Client: The site on ClpS, the ATP-dependent Clp protease adaptor, is a helical surface where greasy side chains lie beside charged ones. How does a binder cover the first kind without stranding the second away from water?

The target is: MLKRVLATTLPDTDVEALQRALNERLPRYAVILYNDDYHAMDYVVEALVKSVPDLIVEEAVGIMFEAHNTGSAVVIVCLLEQAELYRDRIQSYGLGAGIKKE

The starting 87-residue minibinder is: SMEAMGQRLVDAAEEAARNGDTLKDVSELFTPRELRDLRDGAFAEMNRVQDRINAIGSGEAVARLEEELQALIALFALAVAVKMAGE

The two are predicted to dock like this:
Amino acid sequence: MLKRVLATTLPDTDVEALQRALNERLPRYAVILYNDDYHAMDYVVEALVKSVPDLIVEEAVGIMFEAHNTGSAVVIVCLLEQAELYRDRIQSYGLGAGIKKE
Amino acid sequence: SMEAMGQRLVDAAEEAARNGDTLKDVSELFTPRELRDLRDGAFAEMNRVQDRINAIGSGEAVARLEEELQALIALFALAVAVKMAGE
């Protein structure tokens, strides 16, 4: 069984299909932003868009405002490793963040 | 007024989009103070609208206020995005 032969002979579509099937069975995690009364609102917005590449500014404003009003907000739902990365990035800005299994 | 400056910013952003210009180009039409005042004014209005929503609770009046809130969120976001592009 040769890794090199498998990598060169398998069609890309079969590998992509297998990866999608495996990913669909993995649990999802919500990245949570907690309310922050210490930092300016545009700092929070900037931190979110820099931490999570898929967010645009308007989405980050909405997330910041929801956390402001309710105590917390879901930033994004993703796989565990990505959720841990985003949580750690948000925390590196001095903001409260966590993850919660969906 | 915040309404007039807010409309001025929205109009500039829409014109830029039509012309293929950037948010950095839009930022050159406003002073940093103007963008800061608009951001802060929009946020104050977002809080005021949210307080009204919370006081009423539910119904058609809340639905209209939620639409107003989304417009204010968009205005706040635009002011922040234009400021960031100009930095």

Consultant: Every structure and binding outcome here is predicted, not measured. The binder meets the target with helices 3 and 4. Each variant is built on the template, meaning the best design so far, and compared with it.

Client: Real talk, is L69P bad news for binding?

Consultant: Yes, predicted binding suffers badly. L69, on helix 4, rests against target F65, and with proline no reliable complex emerges. Proline probably both removes that packing and distorts the helix.

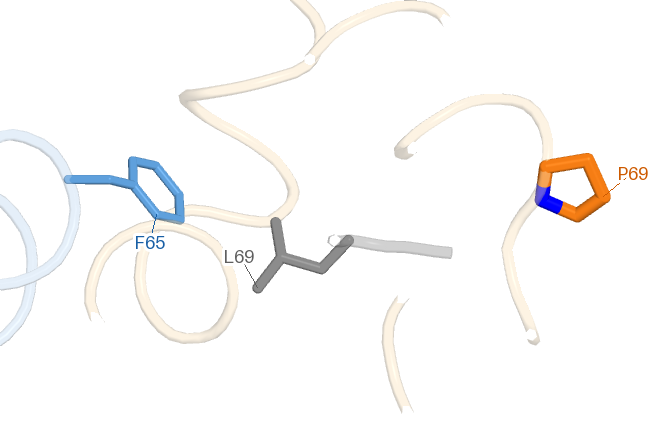
L69P is overlaid on the template's pose near target F65, with the old side chain gray, the new one orange and the target's residue blue. Here and below, any dashes link polar atoms that lie close in one sampled model; only those that persist from model to model count as bonds in the text.

Client: Does M46Y/A81W disrupt association with the target?

Consultant: Yes, modelled association is severely disrupted. M46 on helix 3 touches target F65, and A81 on helix 4 touches target V57. The variant has no dependable pose. Either larger ring could crowd the interface.

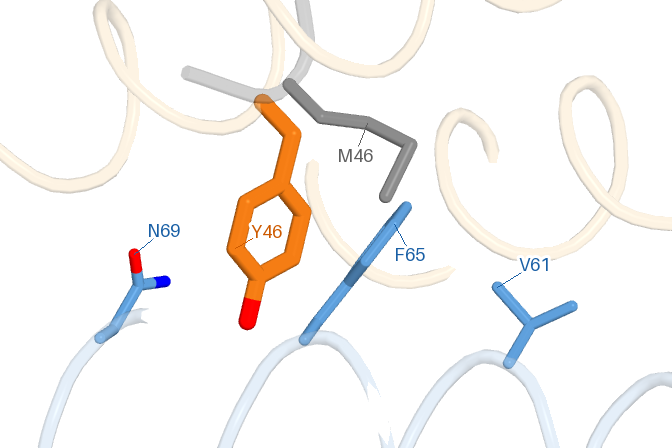
M46Y is shown with target V61, F65 and N69.

Client: Is A74F/A81W neutral for binding?

Consultant: No, it's predicted to be very detrimental. A74, on helix 4, only grazes target E58, and again the docking becomes uncertain. Tryptophan beside target V57 is the shared suspect, though it is never tested alone.

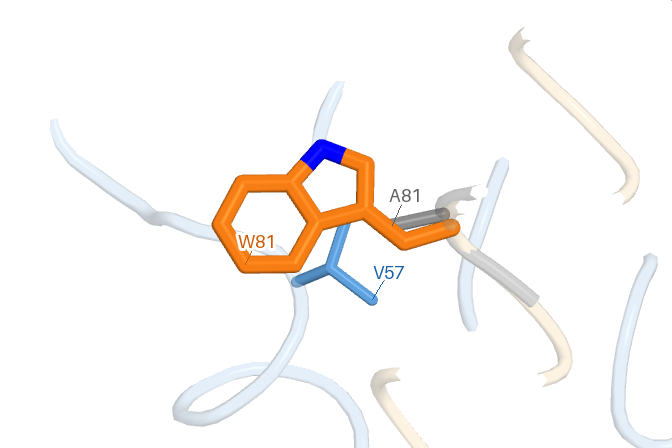
A81W is shown with target V57.

Client: Would L69T make the binder better?

Consultant: Probably not; it looks far worse, with no convincing pose. Like proline, threonine is shorter than leucine and less suited to a helix, so it may leave target F65 poorly covered.

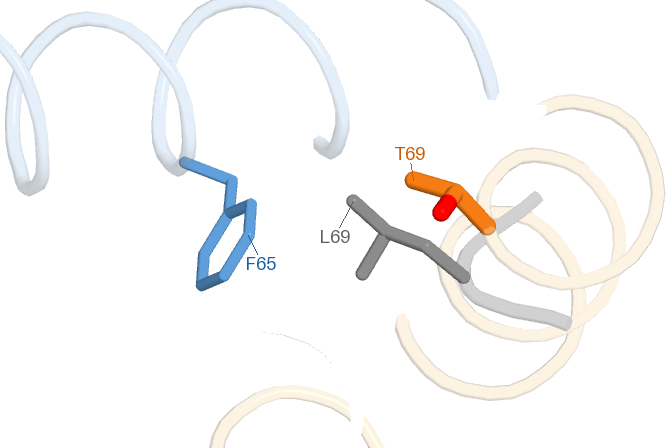
L69T is overlaid on the template's pose near target F65.

Client: Is N47G/Q50S likely to hurt the interaction?

Consultant: Yes, it likely hurts a lot. On helix 3, N47 hydrogen-bonds to target H68, and Q50 to target N69. Both bonds disappear: serine still meets target F65, while glycine merely brushes it. Binder A77 and A81 also lose contact with target V61 and V57, respectively. The polar links may steady the whole interface, though glycine could also loosen the helix.

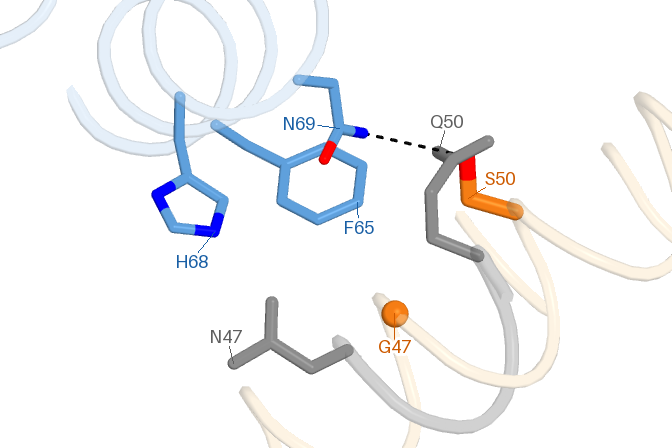
N47G/Q50S is shown with target F65, H68 and N69.

Client: Is I73H/F76A bad news?

Consultant: Yes, expected binding falls sharply. On helix 4, histidine keeps I73's contact with target V61 and adds hydrogen bonds to the target backbone at E58 and G62. But F76 covers target M41, V61 and M64, whereas alanine holds nothing steadily. The lost nonpolar packing plausibly outweighs the new bonds.

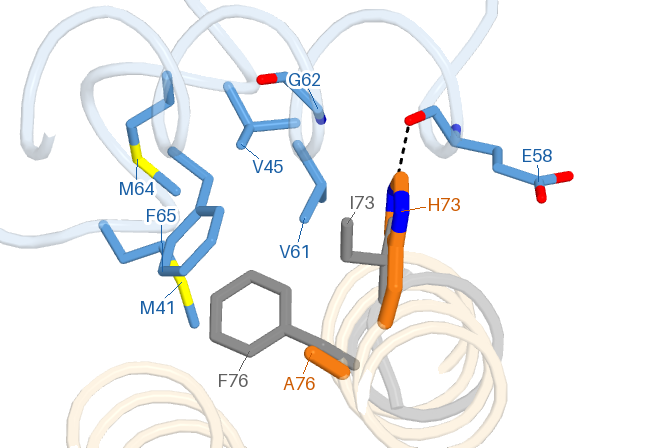
I73H/F76A is shown with target M41, E58, V61, G62 and M64.

Client: Does F43I/I73K disrupt association?

Consultant: No, predicted association is strongly promoted, and this becomes the template. On helix 3, F43 touches target M41, M64 and F65, while isoleucine keeps only M41. K73 lies against target V61 and F65, presumably using its hydrocarbon stem. Binder F76 trades target M64 for D42, and binder K83 gains a salt bridge to target E46, although binder E87 also nears that like charge. The helices may settle more comfortably, but neither replacement can take sole credit.

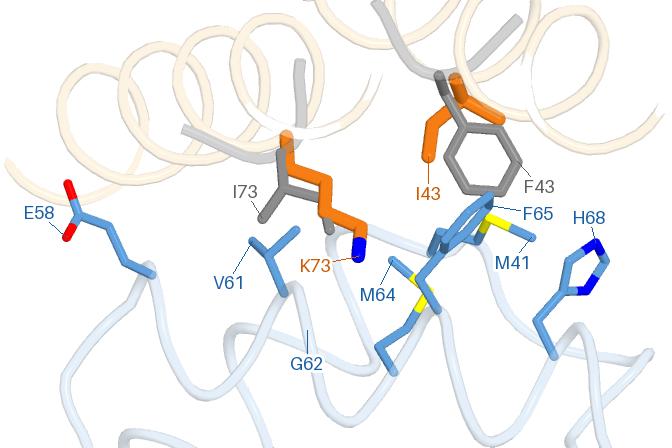
F43I/I73K is shown with target M41, V61, M64 and F65.

Client: Is A77F/K83R a neutral change?

Consultant: No, it's computed to be highly detrimental. On helix 4, A77 sits against target V57 and E58, and K83 pairs with target D42 and E46. No trustworthy pose remains. Since arginine keeps the charge, crowding by phenylalanine seems the likelier cause.

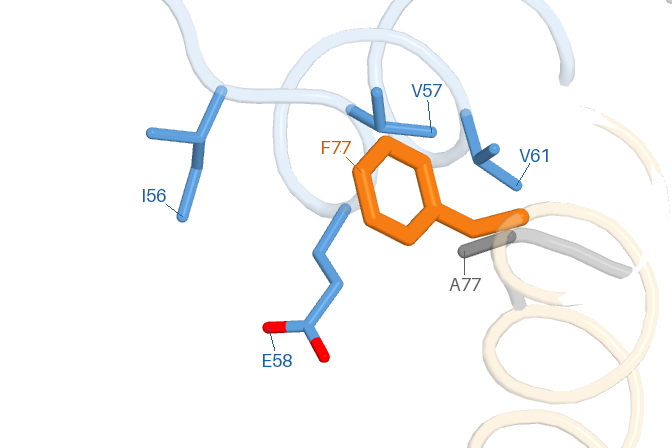
A77F is overlaid on the template's pose near target V57, E58 and V61.

Client: Would I43L/L69M improve the binder?

Consultant: Probably not; it looks much worse. I43 meets target M41 and L69 meets target F65, but the variant cannot be placed with confidence. Both replacements stay greasy, so shape may matter, though the contacts don't explain so large a drop.

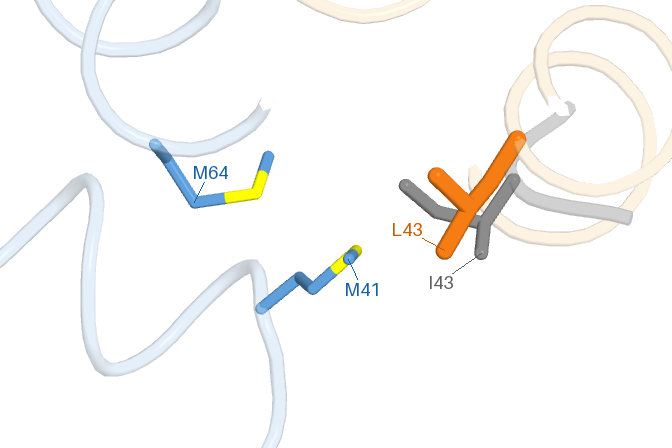
I43L is shown with target M41 and M64.

Client: Is R39E/A77I likely to hurt?

Consultant: Yes, it likely hurts greatly. R39, on helix 3, forms a salt bridge with target D42. The variant docks differently, with E39 skimming target R25 and I77 against target L6, L18 and L22. Charge repulsion, extra bulk at binder position 77, or both may disfavor the original arrangement.

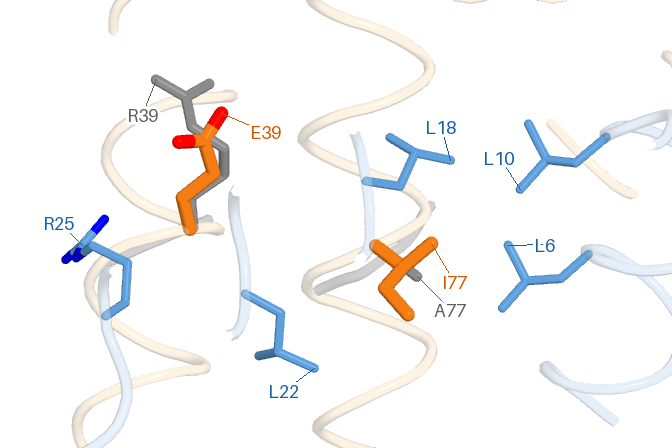
R39E/A77I is shown near target L6, L18, L22 and R25, with the old binder overlaid on the new pose.

Client: Is K73L bad news for binding?

Consultant: Yes, predicted binding suffers heavily. Leucine still touches target V61 and F65, but binder A77 loses target V57 and binder K83 loses its bridge to target E46. Lysine may help position helix 4 in a way that a purely greasy residue doesn't.

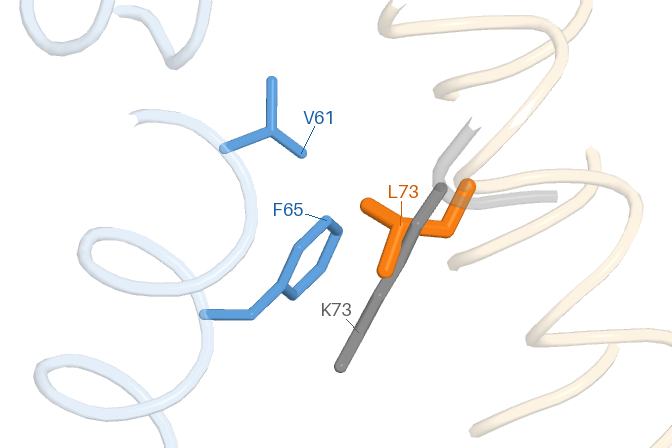
K73L is shown with target V61 and F65.

Client: Does I43M/F76V disrupt association?

Consultant: Yes, severely in the prediction, leaving no credible pose. In the template, I43 touches target M41, and F76 spans target M41, D42 and V61. Valine probably cannot reach as far, though flexible methionine may contribute too.

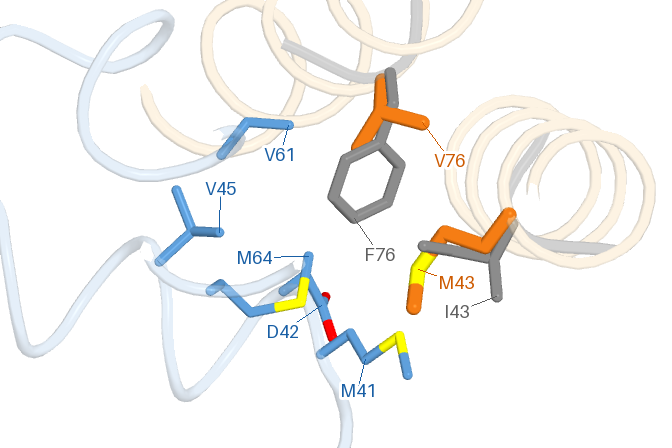
I43M/F76V is overlaid on the template's pose near target M41, D42 and V61.

Client: Is V80E neutral?

Consultant: No, it's expected to be very harmful. V80, on helix 4, nestles against target D42 and V57, and the variant finds no reliable placement. Glutamate would probably bury a negative charge beside the target's aspartate.

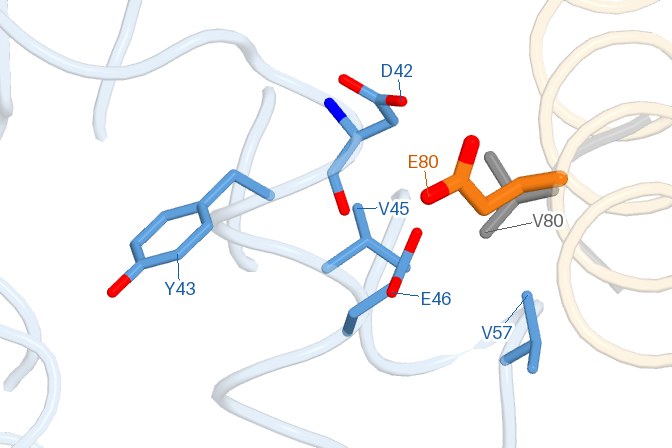
V80E is overlaid on the template's pose near target D42, V45, E46 and V57.

Client: Would I43L/V80S make it better?

Consultant: Probably not; it looks far worse, and the pose is unresolved. Small, polar serine may forfeit valine's packing against target D42 and V57. However, I43L also appears in another poor variant, so the blame stays open.

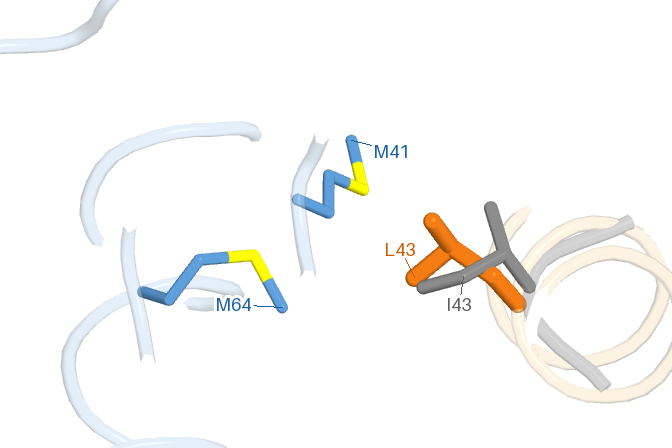
I43L is overlaid on the template's pose near target M41 and M64.

Client: Is R39L likely to hurt the interaction?

Consultant: No, it's actually predicted to help, and this becomes the template. Leucine gives up the salt bridge but still lies against target D42, which now pairs with binder R36. Binder V80 gains contact with target V45, and binder M84 with target V49. Leucine may allow a snugger fit while its neighbor satisfies the charge.

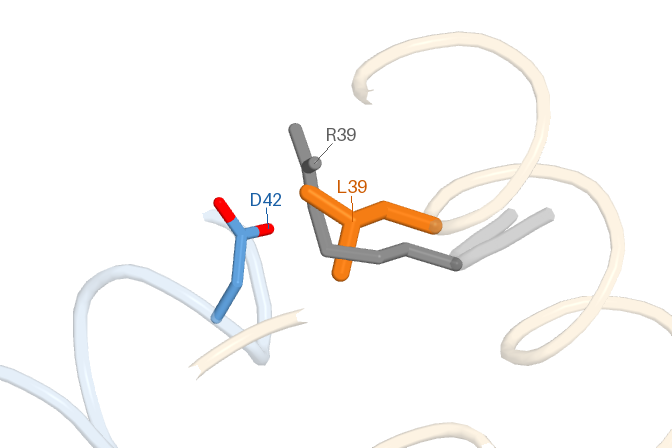
R39L is shown with target D42.

Client: Is F76I/E87N bad news?

Consultant: Yes, modelled binding drops steeply, with no dependable complex. Isoleucine may not reproduce the ring's coverage of target M41, D42 and V61. In the binder's terminal loop, E87N removes a like charge near target E46 but also a salt bridge to target K50. These effects can't be separated.

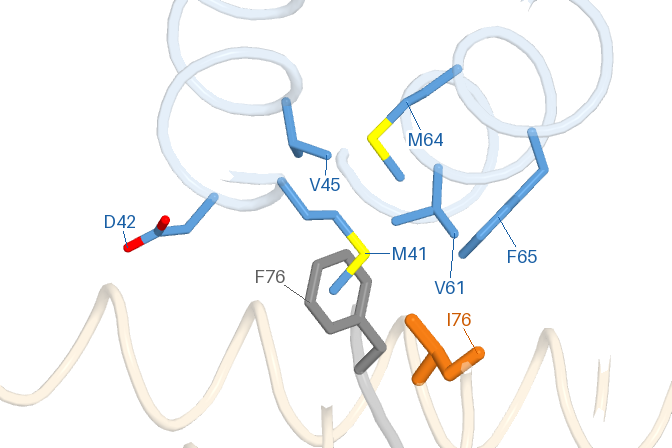
F76I is shown with target M41, D42 and V61.

Client: Which design comes out best?

Consultant: The one carrying R39L/F43I/I73K, predicted to bind far better than the start, with a confident interface: SMEAMGQRLVDAAEEAARNGDTLKDVSELFTPRELRDLLDGAIAEMNRVQDRINAIGSGEAVARLEEELQALKALFALAVAVKMAGE

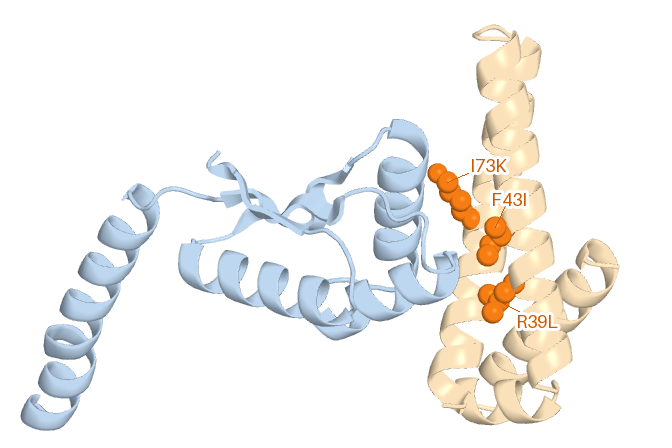
The final complex shows the target in pale blue and the binder in pale orange, with the R39L/F43I/I73K side chains as orange spheres.

Client: So what does this target want from a binder?

Consultant: The predictions favor closely fitted nonpolar packing. Binder I43 and aromatic F76 cover target M41, binder M46 and L69 cover target F65, and binder V80 meets target V45 and V57. At binder position 73, lysine is preferred to leucine over target V61 and F65.

Around that core, they favor polar partners: binder N47 and Q50 beside target H68 and N69, and positive binder R36 and K83 facing the target's acidic D42 and E46 patch. With those present, leucine beats arginine at binder position 39.

On the binder, they argue against proline or threonine at 69 and negative charge at 80. Less certainly, because those replacements come in pairs, they also discourage shrinking F76, trimming N47 and Q50, putting an acid at 39, or adding bulk at A77 and A81.